# Designing a minibinder against Escherichia coli HslJ

The target was the heat shock protein HslJ from Escherichia coli.

Target sequence: MKKVAAFVALSLLMAGCVSNDKIAVTPEQLQHHRFVLESVNGKPVTSDKNPPEISFGEKMMISGSMCNRFSGEGKLSNGELTAKGLAMTRMMCANPQLNELDNTISEMLKEGAQVDLTANQLTLATAKQTLTYKLADLMN

Starting binder sequence: GVVVEIYDKDGNVVYKKEFDKNDYKIDFDEDTGEVTLYKKDGSPLKDLSLEDILGLPTDASSIVFKDAEKVDDKYIVKIGDYTIVLYDNQ

Co-folded model of the target and the binder:
């Protein structure tokens, strides 16, 4: 906790010619990968046959699912992912968490989500929600 | 009937289909900006054939388009470079 706070403060103090030591995720790092939803706000997602997923294709086309499948063109700028004007199928799932997540992903992408990517984990985060995905098989 | 038109970024019509208004319906929610296209009997939208353009499955029974704008009697949605126009021409 103190070391994390010191690191953040040191990063700010070192901001003379370098204003940010974070490296923004690029489209190339996201494209042609499939990510499966693991948790929402740190709570594991109950999954069955069709776990929620997100993938990114040419021109940052977003496709994925929670309860319903969705599609839209993503824009990735300075670590923030947006997508306005989604198209989504409309059905009700027996699992009410999945029904709520349809709205969650739509709102997050409309507002803009901060993207963090490690070797096998993708995080989409806003002030209200954090979605954590795990890298799955590639869709080539 | 119920018309779906899609234009690319250059304004070319890349999709246009008209459906029987006794079978198909468009609902618009002013509060959310959502336009929903569906068949009245709840059956799949097989004739819609939007998979190549939007990547959505052909066996869906309805599709909602988010962030629609109503202009006159038409509903306009922008998804990436595509402009989607939905209306009833009766």
């Amino acid at each position: 906790m103190k070391k994390v706070a010191a690191f953040v403060a040191l990063s700010l103090l070192m901001a003379g010619c370098v204003s940010n030591d974070k490296i923004a995720v690029t489209p190339e790092q996201l494209q042609h990968h499939r990510f499966v939803l693991e948790s929402v706000n740190g709570k594991p997602v109950t999954s069955d046959k069709n776990p929620p997923e997100i993938s990114f294709g040419e021109k940052m086309m977003i496709s994925g699912s929670m309860c319903n499948r969705f599609s839209g063109e993503g824009k990735l700028s300075n670590g923030e992912l947006t997508a306005k004007g989604l198209a989504m199928t409309r059905m009700m799932c027996a699992n009410p968490q999945l029904n709520e997540l349809d709205n969650t992903i739509s709102e997050m992408l409309k507002e803009g989500a901060q993207v963090d990517l490690t070797a096998n984990q993708l995080t989409l985060a806003t002030a209200k929600q954090t979605l954590t995905y795990k890298l799955a098989d590639l869709m080539n | 009937g119920v018309v779906v038109e899609i234009y690319d970024k250059d304004g070319n019509v890349v999709y246009k289909k008209e459906f029987d208004k006794n079978d198909y319906k468009i609902d618009f929610d002013e509060d959310t900006g959502e336009v929903t296209l569906y068949k009245k009997d709840g059956s799949p939208l097989k004739d819609l054939s939007l998979e190549d353009i939007l990547g959505l499955p052909t066996d869906a029974s309805s599709i909602v388009f988010k962030d629609a704008e109503k202009v006159d009697d038409k509903y306009i949605v922008k998804i990436g470079d595509y402009t989607i126009v939905l209306y009833d021409n009766q």

All structures and effects on binding described here were computational predictions, not measurements.

## The paired strand and its flanking loops

The first mutant carried K66I, in the binder's fifth strand. The original lysine made a backbone-to-backbone hydrogen bond with target L86 and rested against S106 in a target helix. Binding with K66I was predicted to improve slightly, and this mutant became the running best.

The isoleucine kept the backbone bond and leaned on target L86 instead of S106. Elsewhere, hydrogen bonds from binder T36 to target R90 and from binder D67 to target G85 were lost. A better fit beside the leucine may have helped, but so small a gain was weak evidence that the site needed a hydrophobic residue.

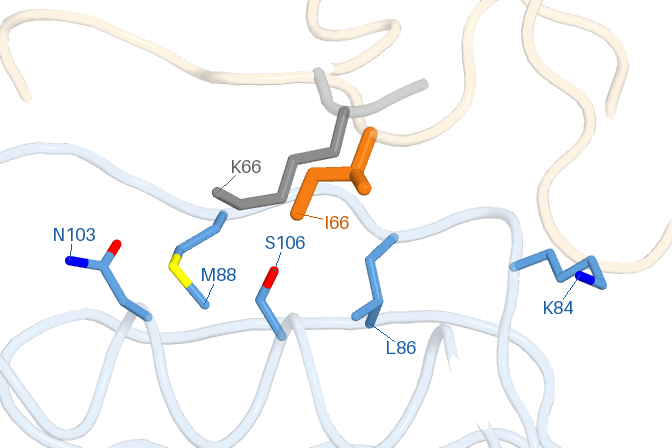
Binder K66I near target L86, M88 and S106, with the old side chain in gray, the new one in orange and target residues in blue. In every panel, a dashed line is a polar contact in that particular model; a bond that most other predictions lack is treated as absent in the text.

The next substitution, L56M, lay in the binder loop preceding that strand, where leucine touched target R69, F70, S71 and A87. The L56M change was about neutral for predicted binding and was not kept.

Methionine retained target A87 but otherwise shifted toward M88 and T89, while binder P57 lost contact with target R69. The flexible, unbranched side chain seemed to exchange one patch of surface for another of similar value.

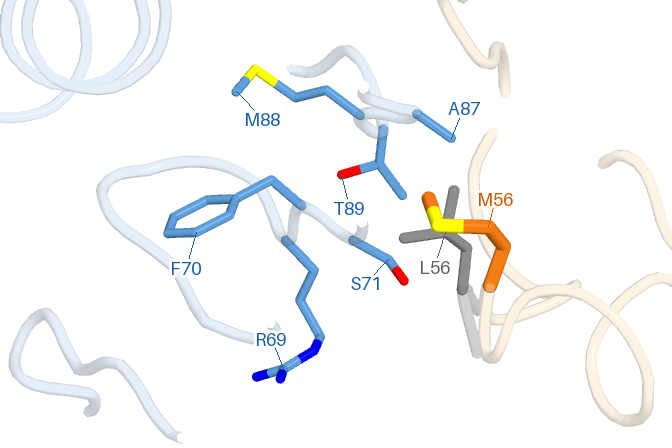
Binder L56M with target R69, F70, S71, A87, M88 and T89.

A triple mutant combined the loop substitutions L56Y, S61H and D67Q. Binder L56 lay against target R69 to S71 and A87, and binder S61 only grazed target R90. Binder D67 touched target K84 and formed a salt bridge with K110. Here the three substitutions lowered predicted binding, and the running best stood.

The tyrosine contacted target R69, F70 and T89 and hydrogen-bonded to the backbone of A87 and M88. The histidine remained peripheral. The glutamine still touched target K110, but replaced the salt bridge with hydrogen bonds to the backbone of A83 and G85. Binder P57 came away from target R69 and T89, and binder I79 from target G85. Lost packing may have outweighed the new hydrogen bonds, although no single substitution could be blamed.

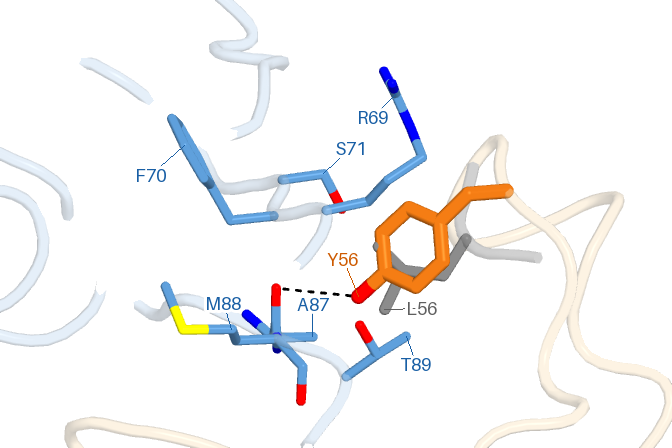
Binder L56Y with target R69, F70, A87, M88 and T89.

## Along target residues K84 to T89

I66V shortened the binder isoleucine that touched target L86 and paired with its backbone. Binding with I66V worsened in the prediction, so isoleucine stayed.

Valine kept both interactions and added a backbone hydrogen bond to target G85. These contacts did not explain the decline.

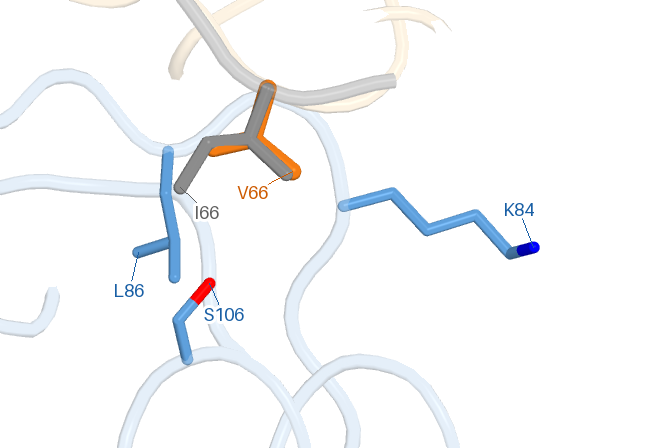
Binder I66V with target K84, L86 and S106.

I66S replaced the same isoleucine, still lying against target L86, with a small polar residue. The I66S change was predicted to be roughly neutral for binding, and the running best was unchanged.

Serine preserved the backbone pairing and traded nonpolar contact for a hydrogen bond to the backbone of target L86. Binder D67 regained its bond to target G85 but lost its salt bridge with K110. The polar contacts may have compensated for the lost packing. Since serine was tolerated and valine was not, neither size nor hydrophobicity alone described this position.

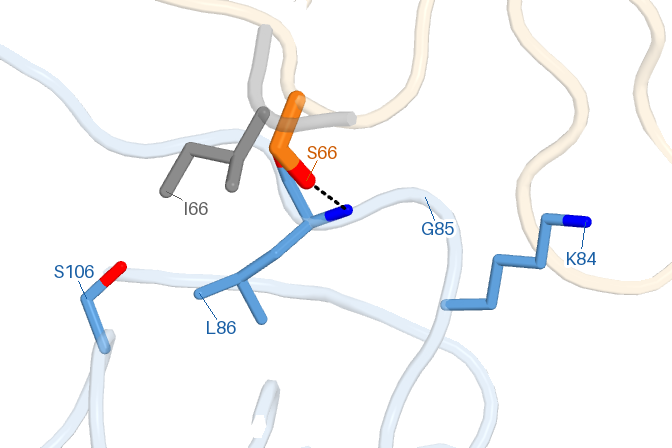
Binder I66S with target K84, G85, L86 and S106.

D67N removed the charge from the adjacent binder loop residue, which touched target K84 and formed a salt bridge with K110. Here D67N raised predicted binding, and it joined K66I in the running best.

Asparagine gave up target K110, stayed against K84 and hydrogen-bonded to the K84 backbone. An amide can donate a hydrogen bond where a carboxylate cannot, and exposed salt bridges often contribute little because water competes for both charges. The exchange may therefore have been favorable in this particular sequence background.

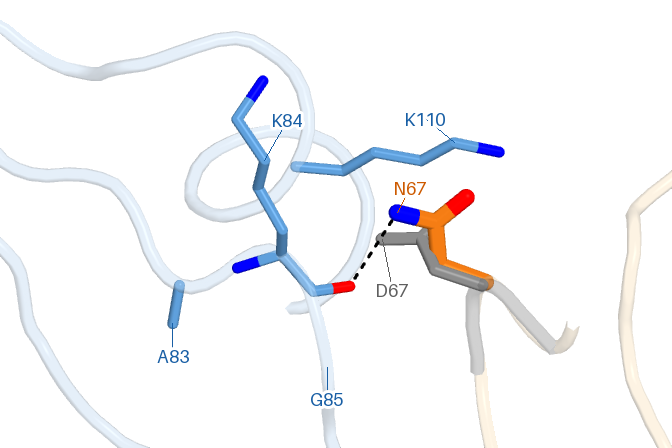
Binder D67N with target A83, K84, G85 and K110.

The next mutant paired V4I, in the binder's first strand, with T58I, in the loop before the fifth. Neither original residue had a consistent contact with the target. Binding with V4I and T58I was computed to improve, and both were carried forward.

Binder I4 still made no lasting contact, whereas I58 settled against target T89, which binder P57 and A60 no longer touched. Isoleucine may have offered a better nonpolar partner for that threonine's methyl group. However, V4I could have acted through the binder's own fold, so the credit belonged to the pair.

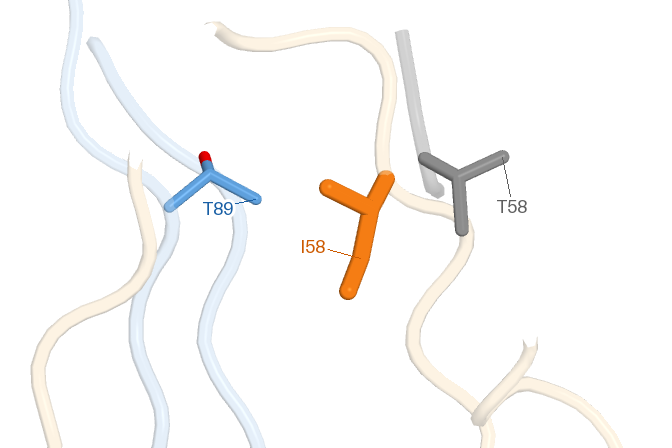
Binder T58I with target T89.

N67D then restored aspartate in place of the binder asparagine that touched target K84 and bonded to its backbone. The N67D change made little difference to predicted binding, and the running best retained asparagine.

Aspartate recovered the salt bridge with target K110 and hydrogen-bonded to the G85 backbone. The two polar arrangements now appeared about equivalent, suggesting that the earlier advantage of asparagine depended on the rest of the binder.

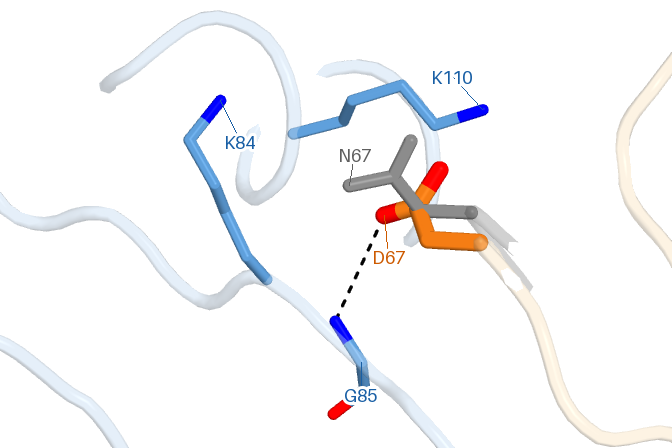
Binder N67D with target K84, G85 and K110.

## The surface spanning target R69, L86 and T89

Three binder loop substitutions came together in T32Y, L54M and P57Y. The backbones of T32 and L54 had hydrogen-bonded to target K110 and S71, respectively, and P57 had rested on target R69. Here the combination raised modelled binding, and all three entered the running best.

Binder Y32 only brushed target K110, M54 kept the backbone bond to target S71, and Y57 lay against target R69. Binder D59 also gained a salt bridge with that arginine. Aromatic rings are good partners for arginine, and replacing proline may have let the loop adjust, but the individual contributions were not separated.

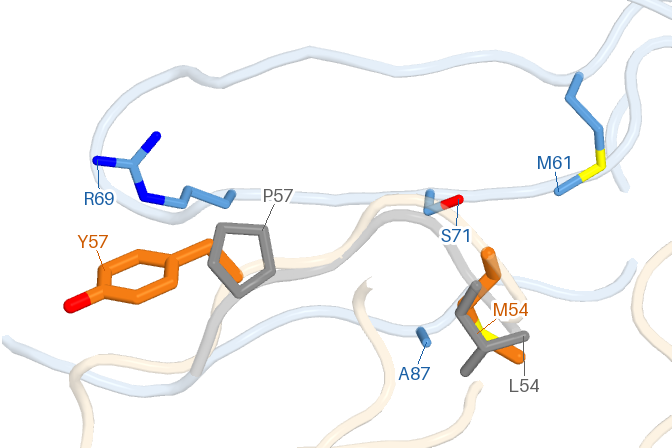
Binder L54M and P57Y with target M61, R69, S71 and A87.

L56I moved the branch point of the binder side chain that contacted target R69, F70, S71 and A87. Binding with L56I was predicted to hold about level, and leucine was retained.

Isoleucine left target S71 and added M88 and T89. Binder A60 gained contact with target R90, while the salt bridge from binder D59 to target R69 disappeared. As with methionine, gains and losses apparently balanced on a surface that accepted several aliphatic shapes.

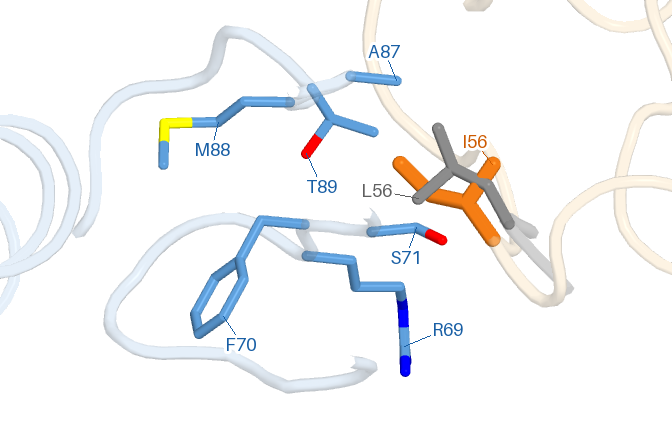
Binder L56I with target R69, F70, S71, A87, M88 and T89.

I66D introduced a negative charge where the binder's isoleucine met target L86 through both backbone and side chain. The I66D change hurt predicted binding severely and was discarded.

Aspartate kept both contacts, added a hydrogen bond to the L86 backbone and formed a salt bridge with target K110. Binder E34 also paired with K110, and the binder G55 backbone bonded to target R69. Meanwhile, binder L56 shifted from target R69 and S71 toward M88, and binder D59 lost its salt bridge. Aspartate is poorly suited to strands and costly to strip of water beside a leucine. Those penalties, with the rearranged loop, may have outweighed the added polar contacts.

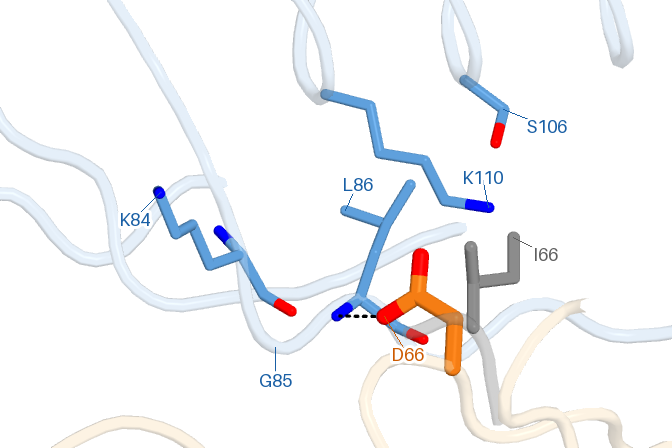
Binder I66D with target G85, L86, S106 and K110.

I58S placed a small polar residue in the binder loop, where isoleucine made only glancing contact with target T89 in the running best. Here I58S sharply lowered computed binding, so isoleucine remained.

Serine actually made closer contact with target T89, and the binder Y32 backbone gained a bond to target K110. However, binder L56 slid from target S71 toward M88 and T89, and the salt bridge between binder D59 and target R69 broke. The direct contact did not explain the loss. The larger, nonpolar isoleucine may instead have supported the shape of the loop.

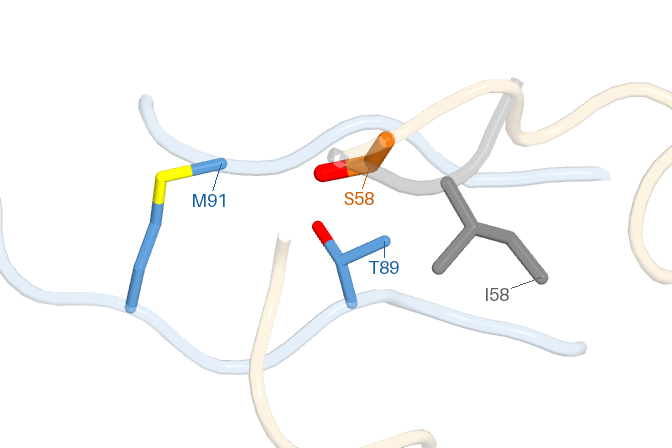
Binder I58S with target T89 and M91.

## Target R90 and the neighboring strand surface

E34Y, in the binder's fourth strand, replaced a glutamate that formed a salt bridge with target R90. Binding with E34Y was predicted to worsen greatly, and the glutamate was kept.

Tyrosine merely skimmed target R90, N103 and S106. Binder D59 lost its salt bridge, and binder N67 lost its packing against target K84. Because the D59 bridge had also vanished in the neutral L56I mutant, the likelier cause was the removal of a charged partner for R90 without any firm contact in return.

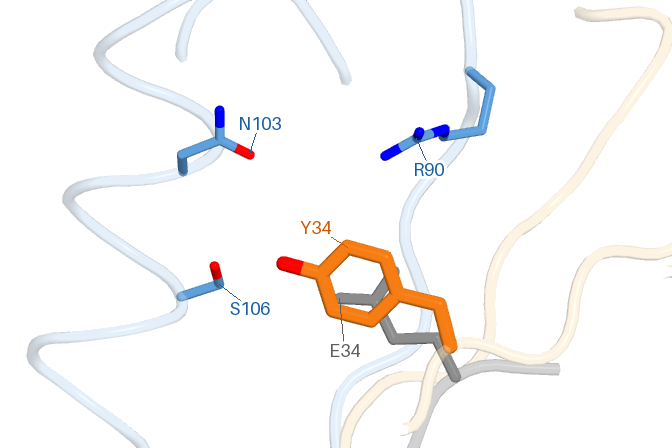
Binder E34Y with target R90, N103 and S106.

S62A removed a hydroxyl group from the binder's fifth strand, at a residue whose backbone hydrogen-bonded to that of target R90. The S62A change helped predicted binding and was added to the running best.

Alanine kept the same backbone bond, so the contacts offered no explanation. One possibility was that a methyl group cost less to shield from water than a hydroxyl lacking a partner on the target.

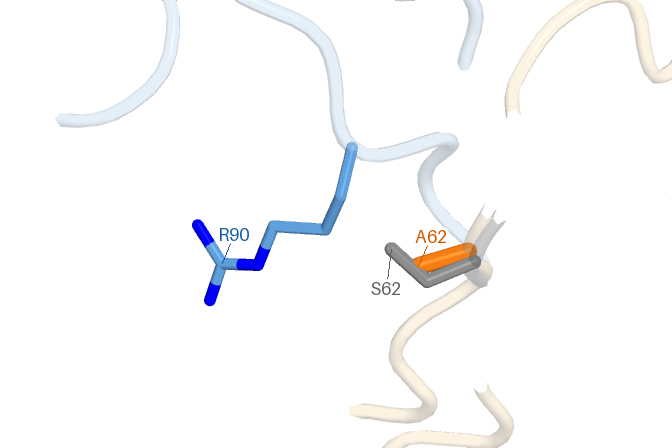
Binder S62A with target R90.

L56I was tried again with A62 present, the binder's leucine still touching target R69, F70, S71 and A87. Here L56I kept predicted binding about steady and was not adopted.

Isoleucine exchanged target S71 for M88, while the backbones of binder Y32 and Y57 gained hydrogen bonds to target K110 and R69, respectively. Once more, the altered branching seemed to redistribute contacts without a net benefit.

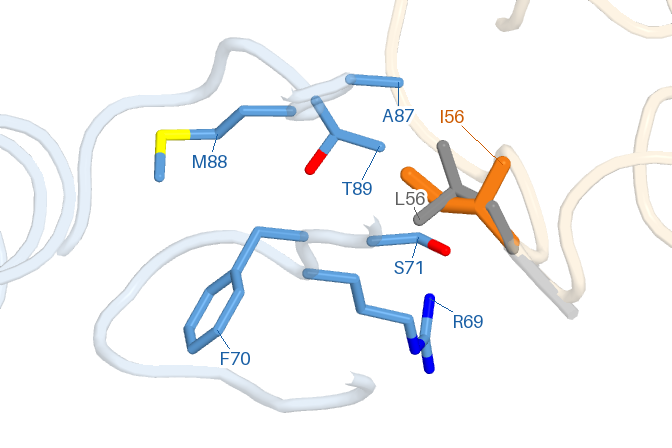
Binder L56I with target R69, F70, S71, A87 and M88.

## The whole interface

The best design overall carried V4I, T32Y, L54M, P57Y, T58I, S62A, K66I and D67N. Its predicted binding was far better than that of the starting design, and its interface was modelled with confidence.

Final binder sequence: GVVIEIYDKDGNVVYKKEFDKNDYKIDFDEDYGEVTLYKKDGSPLKDLSLEDIMGLYIDASAIVFINAEKVDDKYIVKIGDYTIVLYDNQ

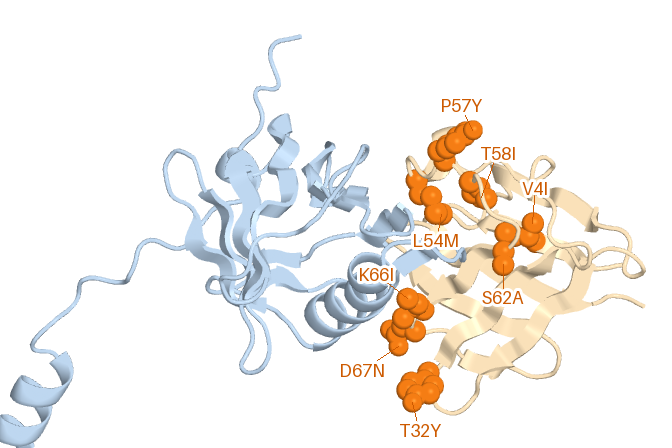
The final complex, with the target in pale blue, the binder in pale orange and the side chains that differ from the start as orange spheres.

The predictions favored a binder that paired a strand with the target, with backbone hydrogen bonds from binder A62, V64 and I66 to target R90, M88 and L86. Nonpolar binder V64, F65 and I79 covered the adjoining surface, although they were never varied. Alanine was preferred to serine at binder position 62. Position 66 did best with isoleucine or serine, and position 67 accepted asparagine or aspartate, with asparagine ahead in one background.

Around this strand, the predictions favored glutamate at binder position 34 opposite target R90, isoleucine at 58 near target T89, and leucine, isoleucine or methionine at 56. Binder Y57 and D59 gave target R69 aromatic and acidic partners, an arrangement that arose within a group of substitutions.

The clearest changes to avoid were tyrosine at binder position 34, serine at 58 and aspartate at 66, followed by valine at 66 and the combination of L56Y, S61H and D67Q. Added hydrogen bonds or salt bridges did not reliably improve predicted binding, particularly when the packing of the binder loop shifted with them.